User: A phenylalanine sits in a loop of my target, the ribosomal silencing factor RsfS from a Spirochaetaceae bacterium. How does a nanobody meet it?
Target: MEQLSDREQIMDCARLLAEHKGEQTIALYVGAVCSFTDYIVITTANSSGHARGLQNHLQQFLHERGLTPLNGYKRHEESSWNLVDLGFAVVHIMSREAREFYELENLWFSGDEVFRSPAG
Starting nanobody: QVKLEESGGGSVQAGGSLRLSCAASGHTSSNILMGWFRQVPGKEREGVARIFIIPGDAWYADSVRDRFTISQDNAKNTVYLQMNSLKLEDTAIYYCTLYGQLSDSDPGPYDVWGQGTQVTVSS

In silico complex, binder last:
């Protein structure tokens, strides 16, 4: 059985979100500057329905790879900010408004970019 | 400079409870991550629990899930770790950590670590 590295898993995860129209999808390696996690993925949903769709695709991806969300998948909510914590990585699905307001990329600006979706 | 001070450690019998506190002193930005690591001497530190102060989501290691609860009091810049149903293997030094921008005048995001508080669980 072939085992993907954490980096490869996160790049695949980010690509999945971008393929399902998550806008401005990025993945950052933050393990050199942060003790809590190694990877951060951020993507933008254009509606609550789109955010729910991205979450469903992510859940299926995680299930197929044997990855279990460590913060649990307690409930589906319409939300401007949905966080999925994998331990070694954290995935943020955010509305554009929340992403701009909280400036999450600034918190992680010291991270090394390992994925960025194509423009558009 | 932001400093972290842990308190609430001590000795307790297995099955008992303790509550750790971690107070941040100094100024912090609004987008920070706080949490707890623990270390048994001679072993590597391991993550126990963490919380994104915004939006308030918490994570727990499998070994402590359903026994430990992390919470926050933002008015006091403090996070708490409620530890219930303690086991002998929970004996360790517990460190509070914070990741984020430390102040308006210090531009880099940094890990900040507390000095540690001992938790000892006896049979």
């Amino acid at each position: 059985m072939e085992q993907l590295s954490d980096r490869e898993q996160i790049m695949d995860c980010a690509r999945l979100l971008a393929e399902h129209k998550g806008e401005q999808t990025i993945a950052l390696y933050v393990g050199a500057v942060c003790s809590f996690t190694d990877y951060i993925v951020i993507t933008t949903a254009n509606s609550s329905g789109h955010a729910r769709g991205l979450q469903n695709h992510l859940q299926q991806f995680l299930h197929e790879r044997g990855l279990t969300p460590l913060n649990g998948y307690k409930r589906h909510e319409e939300s401007s900010w949905n966080l999925v914590d994998l331990g070694f990585a954290v995935v943020h699905i955010m509305s554009r408004e929340a992403r701009e307001f909280y400036e999450l990329e600034n918190l992680w600006f010291s991270g090394d970019e390992v994925f960025r979706s194509p423009a558009g | 400079q932001v400093k972290l001070e842990e308190s609430g450690g001590g000795s307790v019998q297995a099955g008992g409870s303790l509550r750790l506190s971690c107070a941040a002193s100094g100024h912090t930005s609004s987008n920070i991550l706080m949490g707890w690591f623990r270390q048994v001497p001679g072993k590597e530190r391991e993550g126990v629990a963490r919380i994104f102060i915004i939006p308030g989501d918490a994570w727990y290691a499998d070994s402590v899930r359903d026994r430990f609860t992390i919470s926050q009091d933002n008015a006091k810049n403090t996070v708490y770790l409620q530890m219930n149903s303690l086991k002998l293997e929970d004996t360790a030094i517990y460190y509070c950590t914070l990741y984020g921008q430390l102040s308006d005048s210090d531009p880099g995001p940094y890990d900040v670590w507390g000095q540690g508080t001992q938790v000892t669980v006896s049979s």

Model: The binder surrounds that residue, the target's Phe36, with Leu33, Phe37, Arg50, Thr97 and Tyr99, numbered sequentially along the chain. Every structure and outcome here is computed, not measured. Each trial is compared with the template, the best design so far.

User: Would you expect Y99R, in CDR3, to destabilise the complex?

Model: Yes, it is likely destabilised. The binder's Tyr99 lies against the target's Val33, Cys34, Phe36, Leu107 and Trp108, whereas the arginine variant cannot be placed reliably. A flexible, charged chain probably suits this hydrophobic patch poorly.

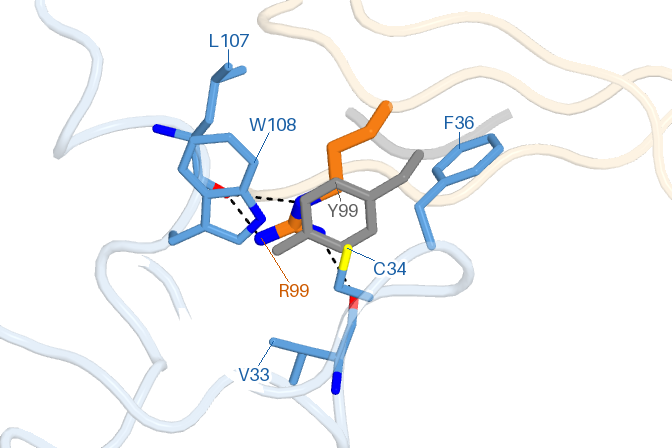
Y99R near the target's Phe36, Leu107 and Trp108, with the old side chain gray, the new one orange and target residues blue. In every panel, a dashed line is a polar contact in that particular model; only those that persist from model to model count as bonds in the text.

User: Does F52N, in CDR2, strengthen the binder's hold?

Model: No, predicted binding gets weaker. The binder's Phe52 covers the target's Leu83, Val90 and His92, and with asparagine the pose becomes uncertain. A small polar group presumably cannot replace the ring's broad surface.

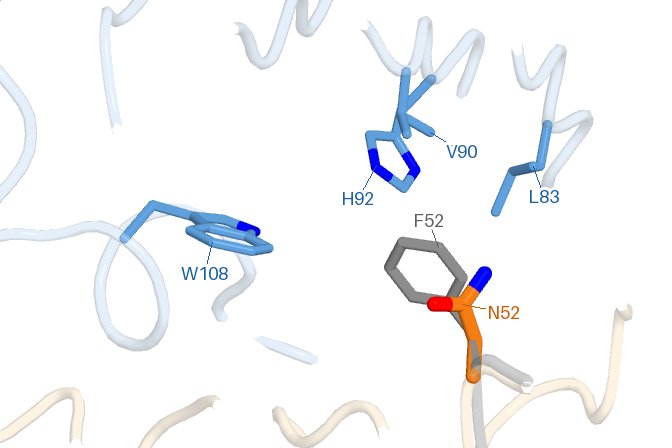
F52N with the target's Leu83, Val90 and His92.

User: With Y99F and D111E together in CDR3, would the complex be more or less stable?

Model: Less stable, by prediction, with no dependable pose. The binder's Tyr99 loses its hydroxyl, while its Asp111, which hydrogen-bonds to the target's Ser35, grows longer. This trial alone cannot separate the effects.

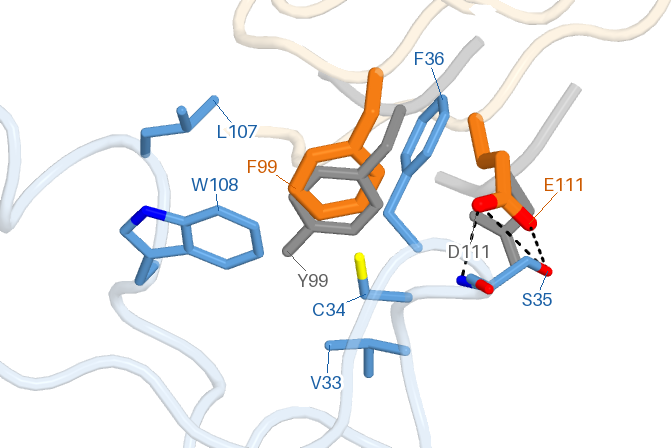
Y99F and D111E around the target's Ser35, Phe36 and Leu107.

User: Would you expect A58Y, in CDR2, to destabilise the complex?

Model: No, stability likely stays about the same. Alanine and tyrosine both merely graze the target's Asn71, so the added ring seems to find little to grip. The template is unchanged.

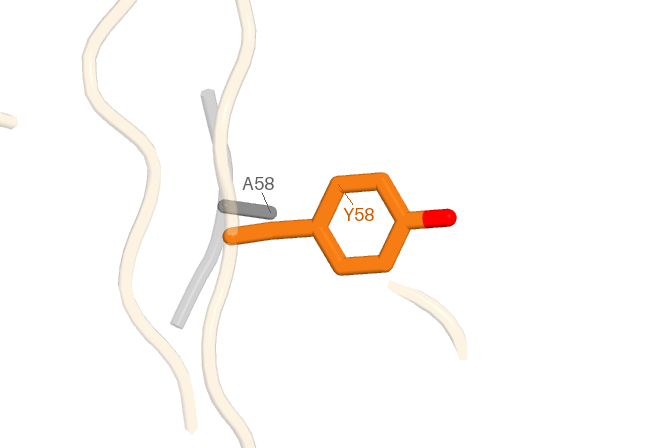
A58Y, with no target residue close enough to draw.

User: Does G35A, in CDR1, tighten binding?

Model: No, it is predicted to weaken it. The binder's Gly35 just brushes the target's Phe36, and alanine leaves no trustworthy pose. Even a methyl group may crowd the space that ring needs.

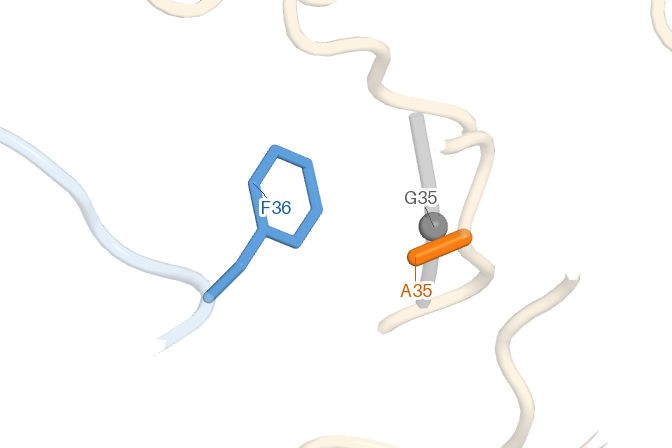
G35A beside the target's Phe36.

User: If I54V went into CDR2, would stability rise or fall?

Model: The modelled complex is about equally stable. The smaller valine keeps isoleucine's contacts with the target's Trp81 and Tyr102, and the binder's Asn31 now touches the target's Leu107. The template keeps isoleucine.

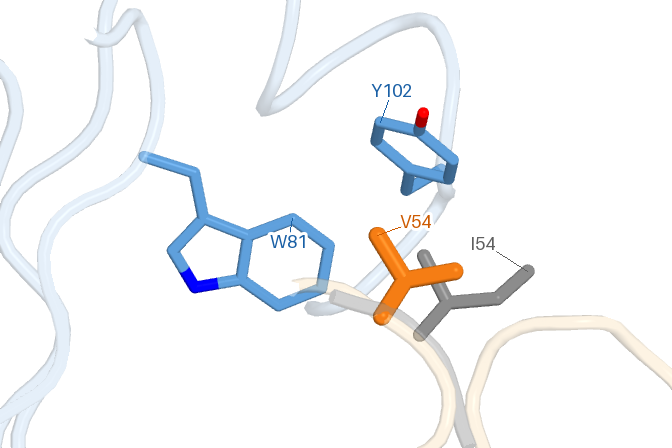
I54V with the target's Trp81 and Tyr102.

User: Would you expect D111E alone to destabilise the complex?

Model: No, it is likely stabilised, and this becomes the template. Glutamate gives up aspartate's contact with the target's Cys34 but keeps the hydrogen bonds to Ser35's backbone and side chain, perhaps at a more comfortable reach. The binder's Gln101 also meets the target's Asn106. This points to Y99F as the problem in the earlier pair.

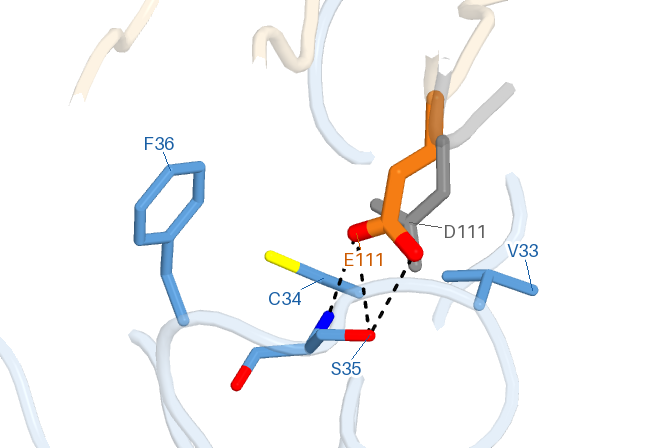
D111E beside the target's Cys34 and Ser35.

User: Does P109M, in CDR3, strengthen the hold?

Model: No, predicted binding is far weaker. The binder's Pro109 rests on the target's Leu107 and Phe109, while methionine yields no reliable placement. Proline's rigidity may hold the loop in shape.

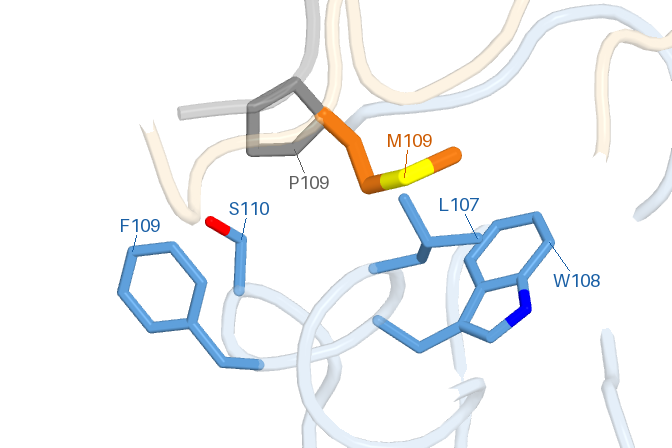
P109M near the target's Leu107 and Phe109.

User: With E111S, would the complex be more or less stable?

Model: Much less stable in the prediction. The binder's Glu111 hydrogen-bonds to the target's Ser35, and shortening it to serine leaves the pose unresolved. Since aspartate also makes those bonds, serine probably lacks the reach or the carboxylate they need.

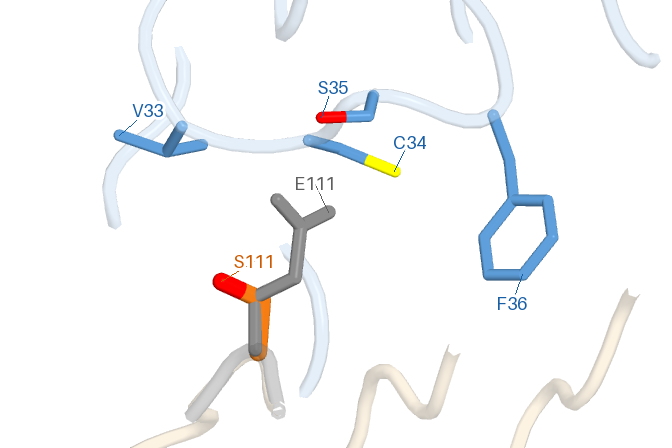
E111S with the target's Ser35 and its neighbours.

User: Would you expect L33I, in CDR1, to destabilise the complex?

Model: No, it is likely stabilised, and isoleucine joins the template. Leucine touches the target's Phe36, while isoleucine reaches Trp108 too. Branching nearer the backbone seems to fit these rings better, even though the binder's Asn31 loses its hydrogen bond to the backbone of the target's Tyr102.

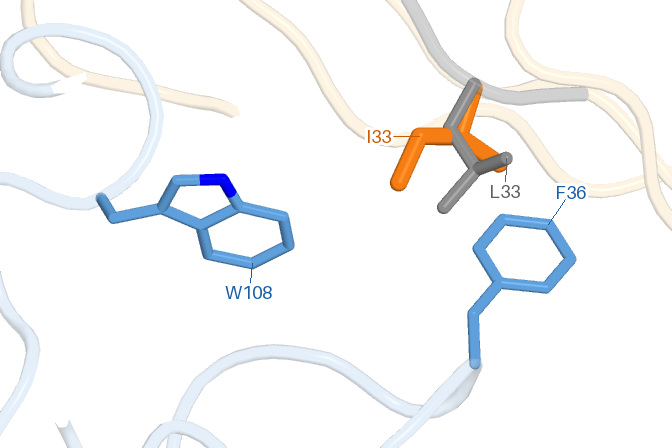
L33I with the target's Phe36 and Trp108.

User: Does F52Y strengthen the hold?

Model: Yes, it strengthens predicted binding and is carried forward. The ring stays on the target's Leu83, trades contact with Val90 for Asp85, and hydrogen-bonds to that aspartate. Unlike asparagine, tyrosine offers a polar tip while keeping an aromatic surface, which plausibly explains the difference.

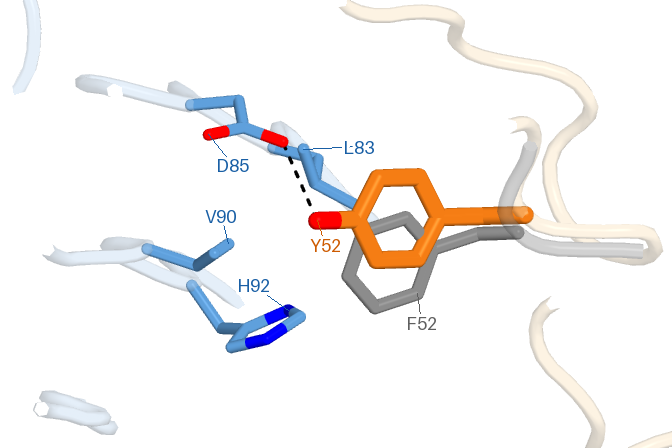
F52Y with the target's Leu83, Asp85 and Val90.

User: If N31F in CDR1 and T97L in CDR3 went in together, would stability rise or fall?

Model: It is expected to fall. The binder's Phe31 keeps asparagine's contact with the target's Leu107 and adds Trp81 and Leu104. Its Leu97 touches the target's Phe36 as threonine does, and its Trp113 gains the target's Ser35. These added contacts don't explain the decline, and neither substitution can be singled out.

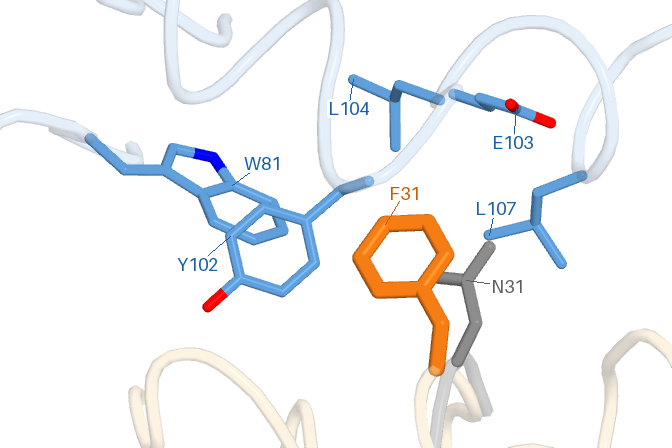
N31F near the target's Trp81, Leu104 and Leu107.

User: Would you expect I54V with A58T to destabilise the complex?

Model: No, it is likely stabilised, and both enter the template. The binder's Val54 keeps the target's Tyr102 but leaves Trp81, and its Thr58 loses alanine's glancing contact with the target's Asn71 and Gly72. The contacts don't account for the gain. I54V alone made little difference on an earlier template, but A58T is never tested alone, so credit stays with the pair.

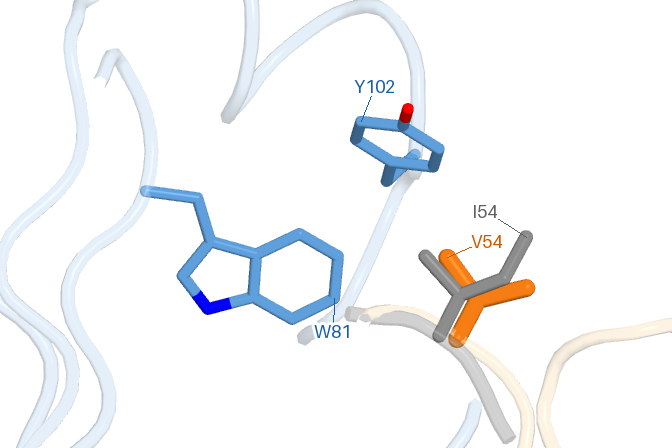
I54V beside the target's Trp81 and Tyr102.

User: Does L98V, in CDR3, tighten binding?

Model: No, predicted binding weakens. Either side chain only skims the target's Phe36. Elsewhere, the binder's Val54 regains the target's Trp81, while its Pro109 loses the target's Leu107, so the effect may come through a shift in CDR3.

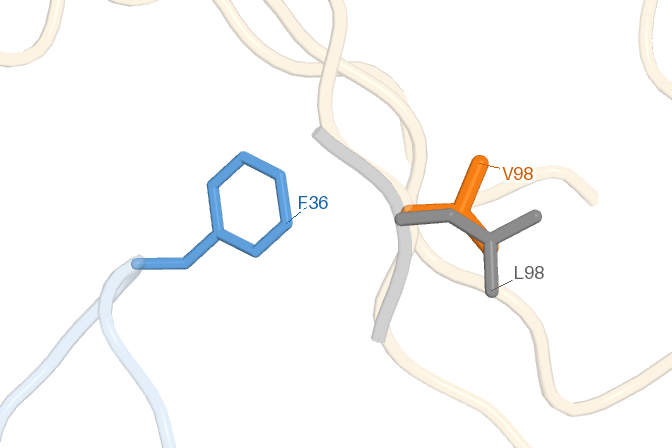
L98V near the target's Phe36.

User: With D104E in CDR3, would the complex be more or less stable?

Model: About equally stable, as modelled. Neither acid makes lasting contact with the target, so the extra length probably matters little. The template keeps aspartate.

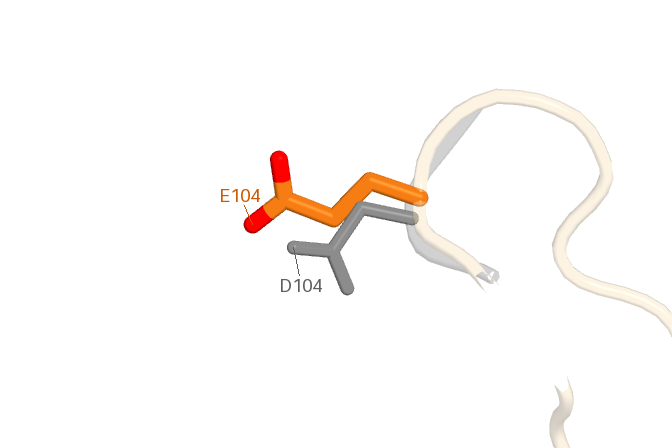
D104E, with no target residue within drawing range.

User: Would you expect Q101L, in CDR3, to destabilise the complex?

Model: Yes, it is likely destabilised, and by a lot. The binder's Gln101 lies against the target's Asn106, but with leucine the binder docks differently, putting this residue by the target's Ile42, Trp81 and His92. A polar side chain may help maintain the template's orientation.

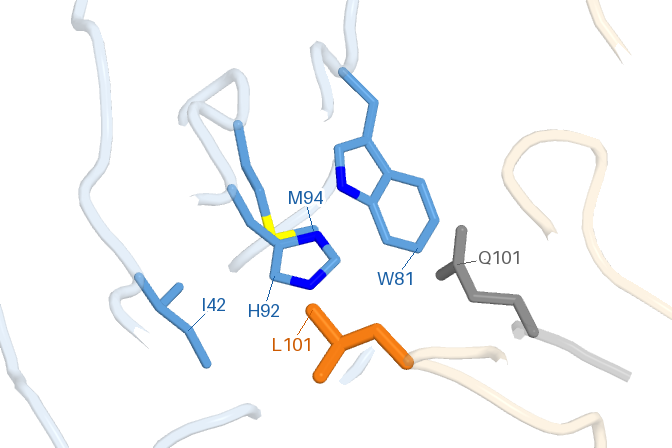
Q101L with the target's Ile42, Trp81 and His92.

User: Does I53R, in CDR2, strengthen the hold?

Model: No, predicted binding is far weaker, and the pose changes. Neither side chain steadily touches the target, so direct contacts offer no explanation. Isoleucine may support the loop carrying the binder's Tyr52 and Val54.

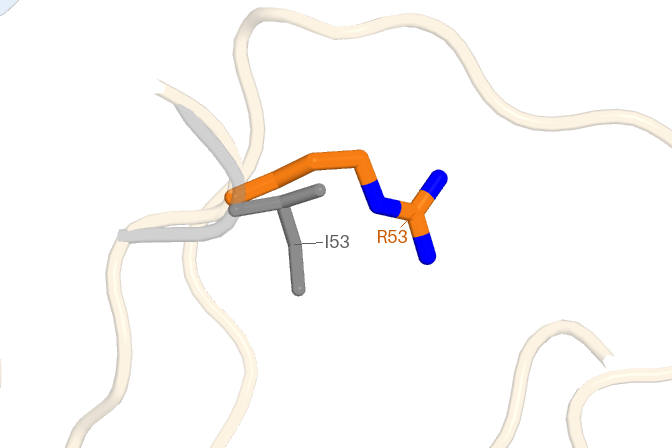
I53R, with no target residue near enough to show.

User: Which design comes out best, and what does this target want?

Model: The best carries L33I, F52Y, I54V, A58T and D111E. It is predicted to bind far better than the start, with a confidently modelled interface.
Final nanobody: QVKLEESGGGSVQAGGSLRLSCAASGHTSSNIIMGWFRQVPGKEREGVARIYIVPGDTWYADSVRDRFTISQDNAKNTVYLQMNSLKLEDTAIYYCTLYGQLSDSDPGPYEVWGQGTQVTVSS

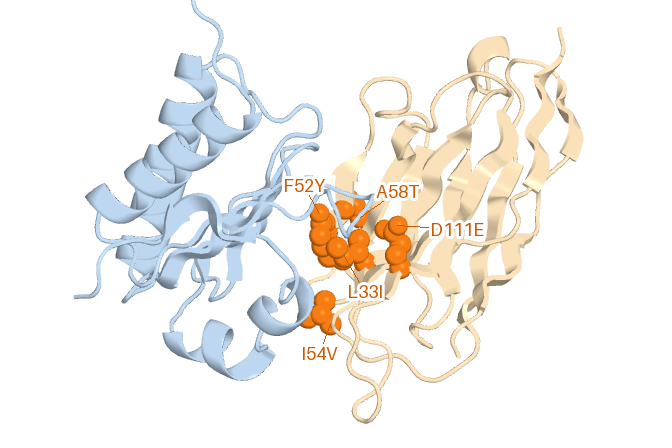
The final complex, with the target pale blue, the binder pale orange and the substituted side chains as orange spheres.

The predictions favor close hydrophobic packing around the target's Phe36 and Trp108, supplied by the binder's Ile33 and Tyr99, with Phe37 and Thr97 also on Phe36 and Gly35 apparently leaving room. In the final model, the binder's Tyr99 also hydrogen-bonds to the backbone of the target's Leu107, which may be why tyrosine is preferred.

Around that core, they favor an acid at binder position 111, preferably glutamate, for the target's Ser35. At position 52 they favor a ring, preferably tyrosine, which covers the target's Leu83 and bonds to Asp85, the salt-bridge partner of the binder's Arg50. A modest hydrophobic residue at 54 suits the target's Tyr102.

They also favor keeping the binder's Ile53, Leu98, Gln101 and Pro109, and avoiding arginine at 99, added bulk at 35, small polar residues at 52 or 111, and the pairing of N31F with T97L.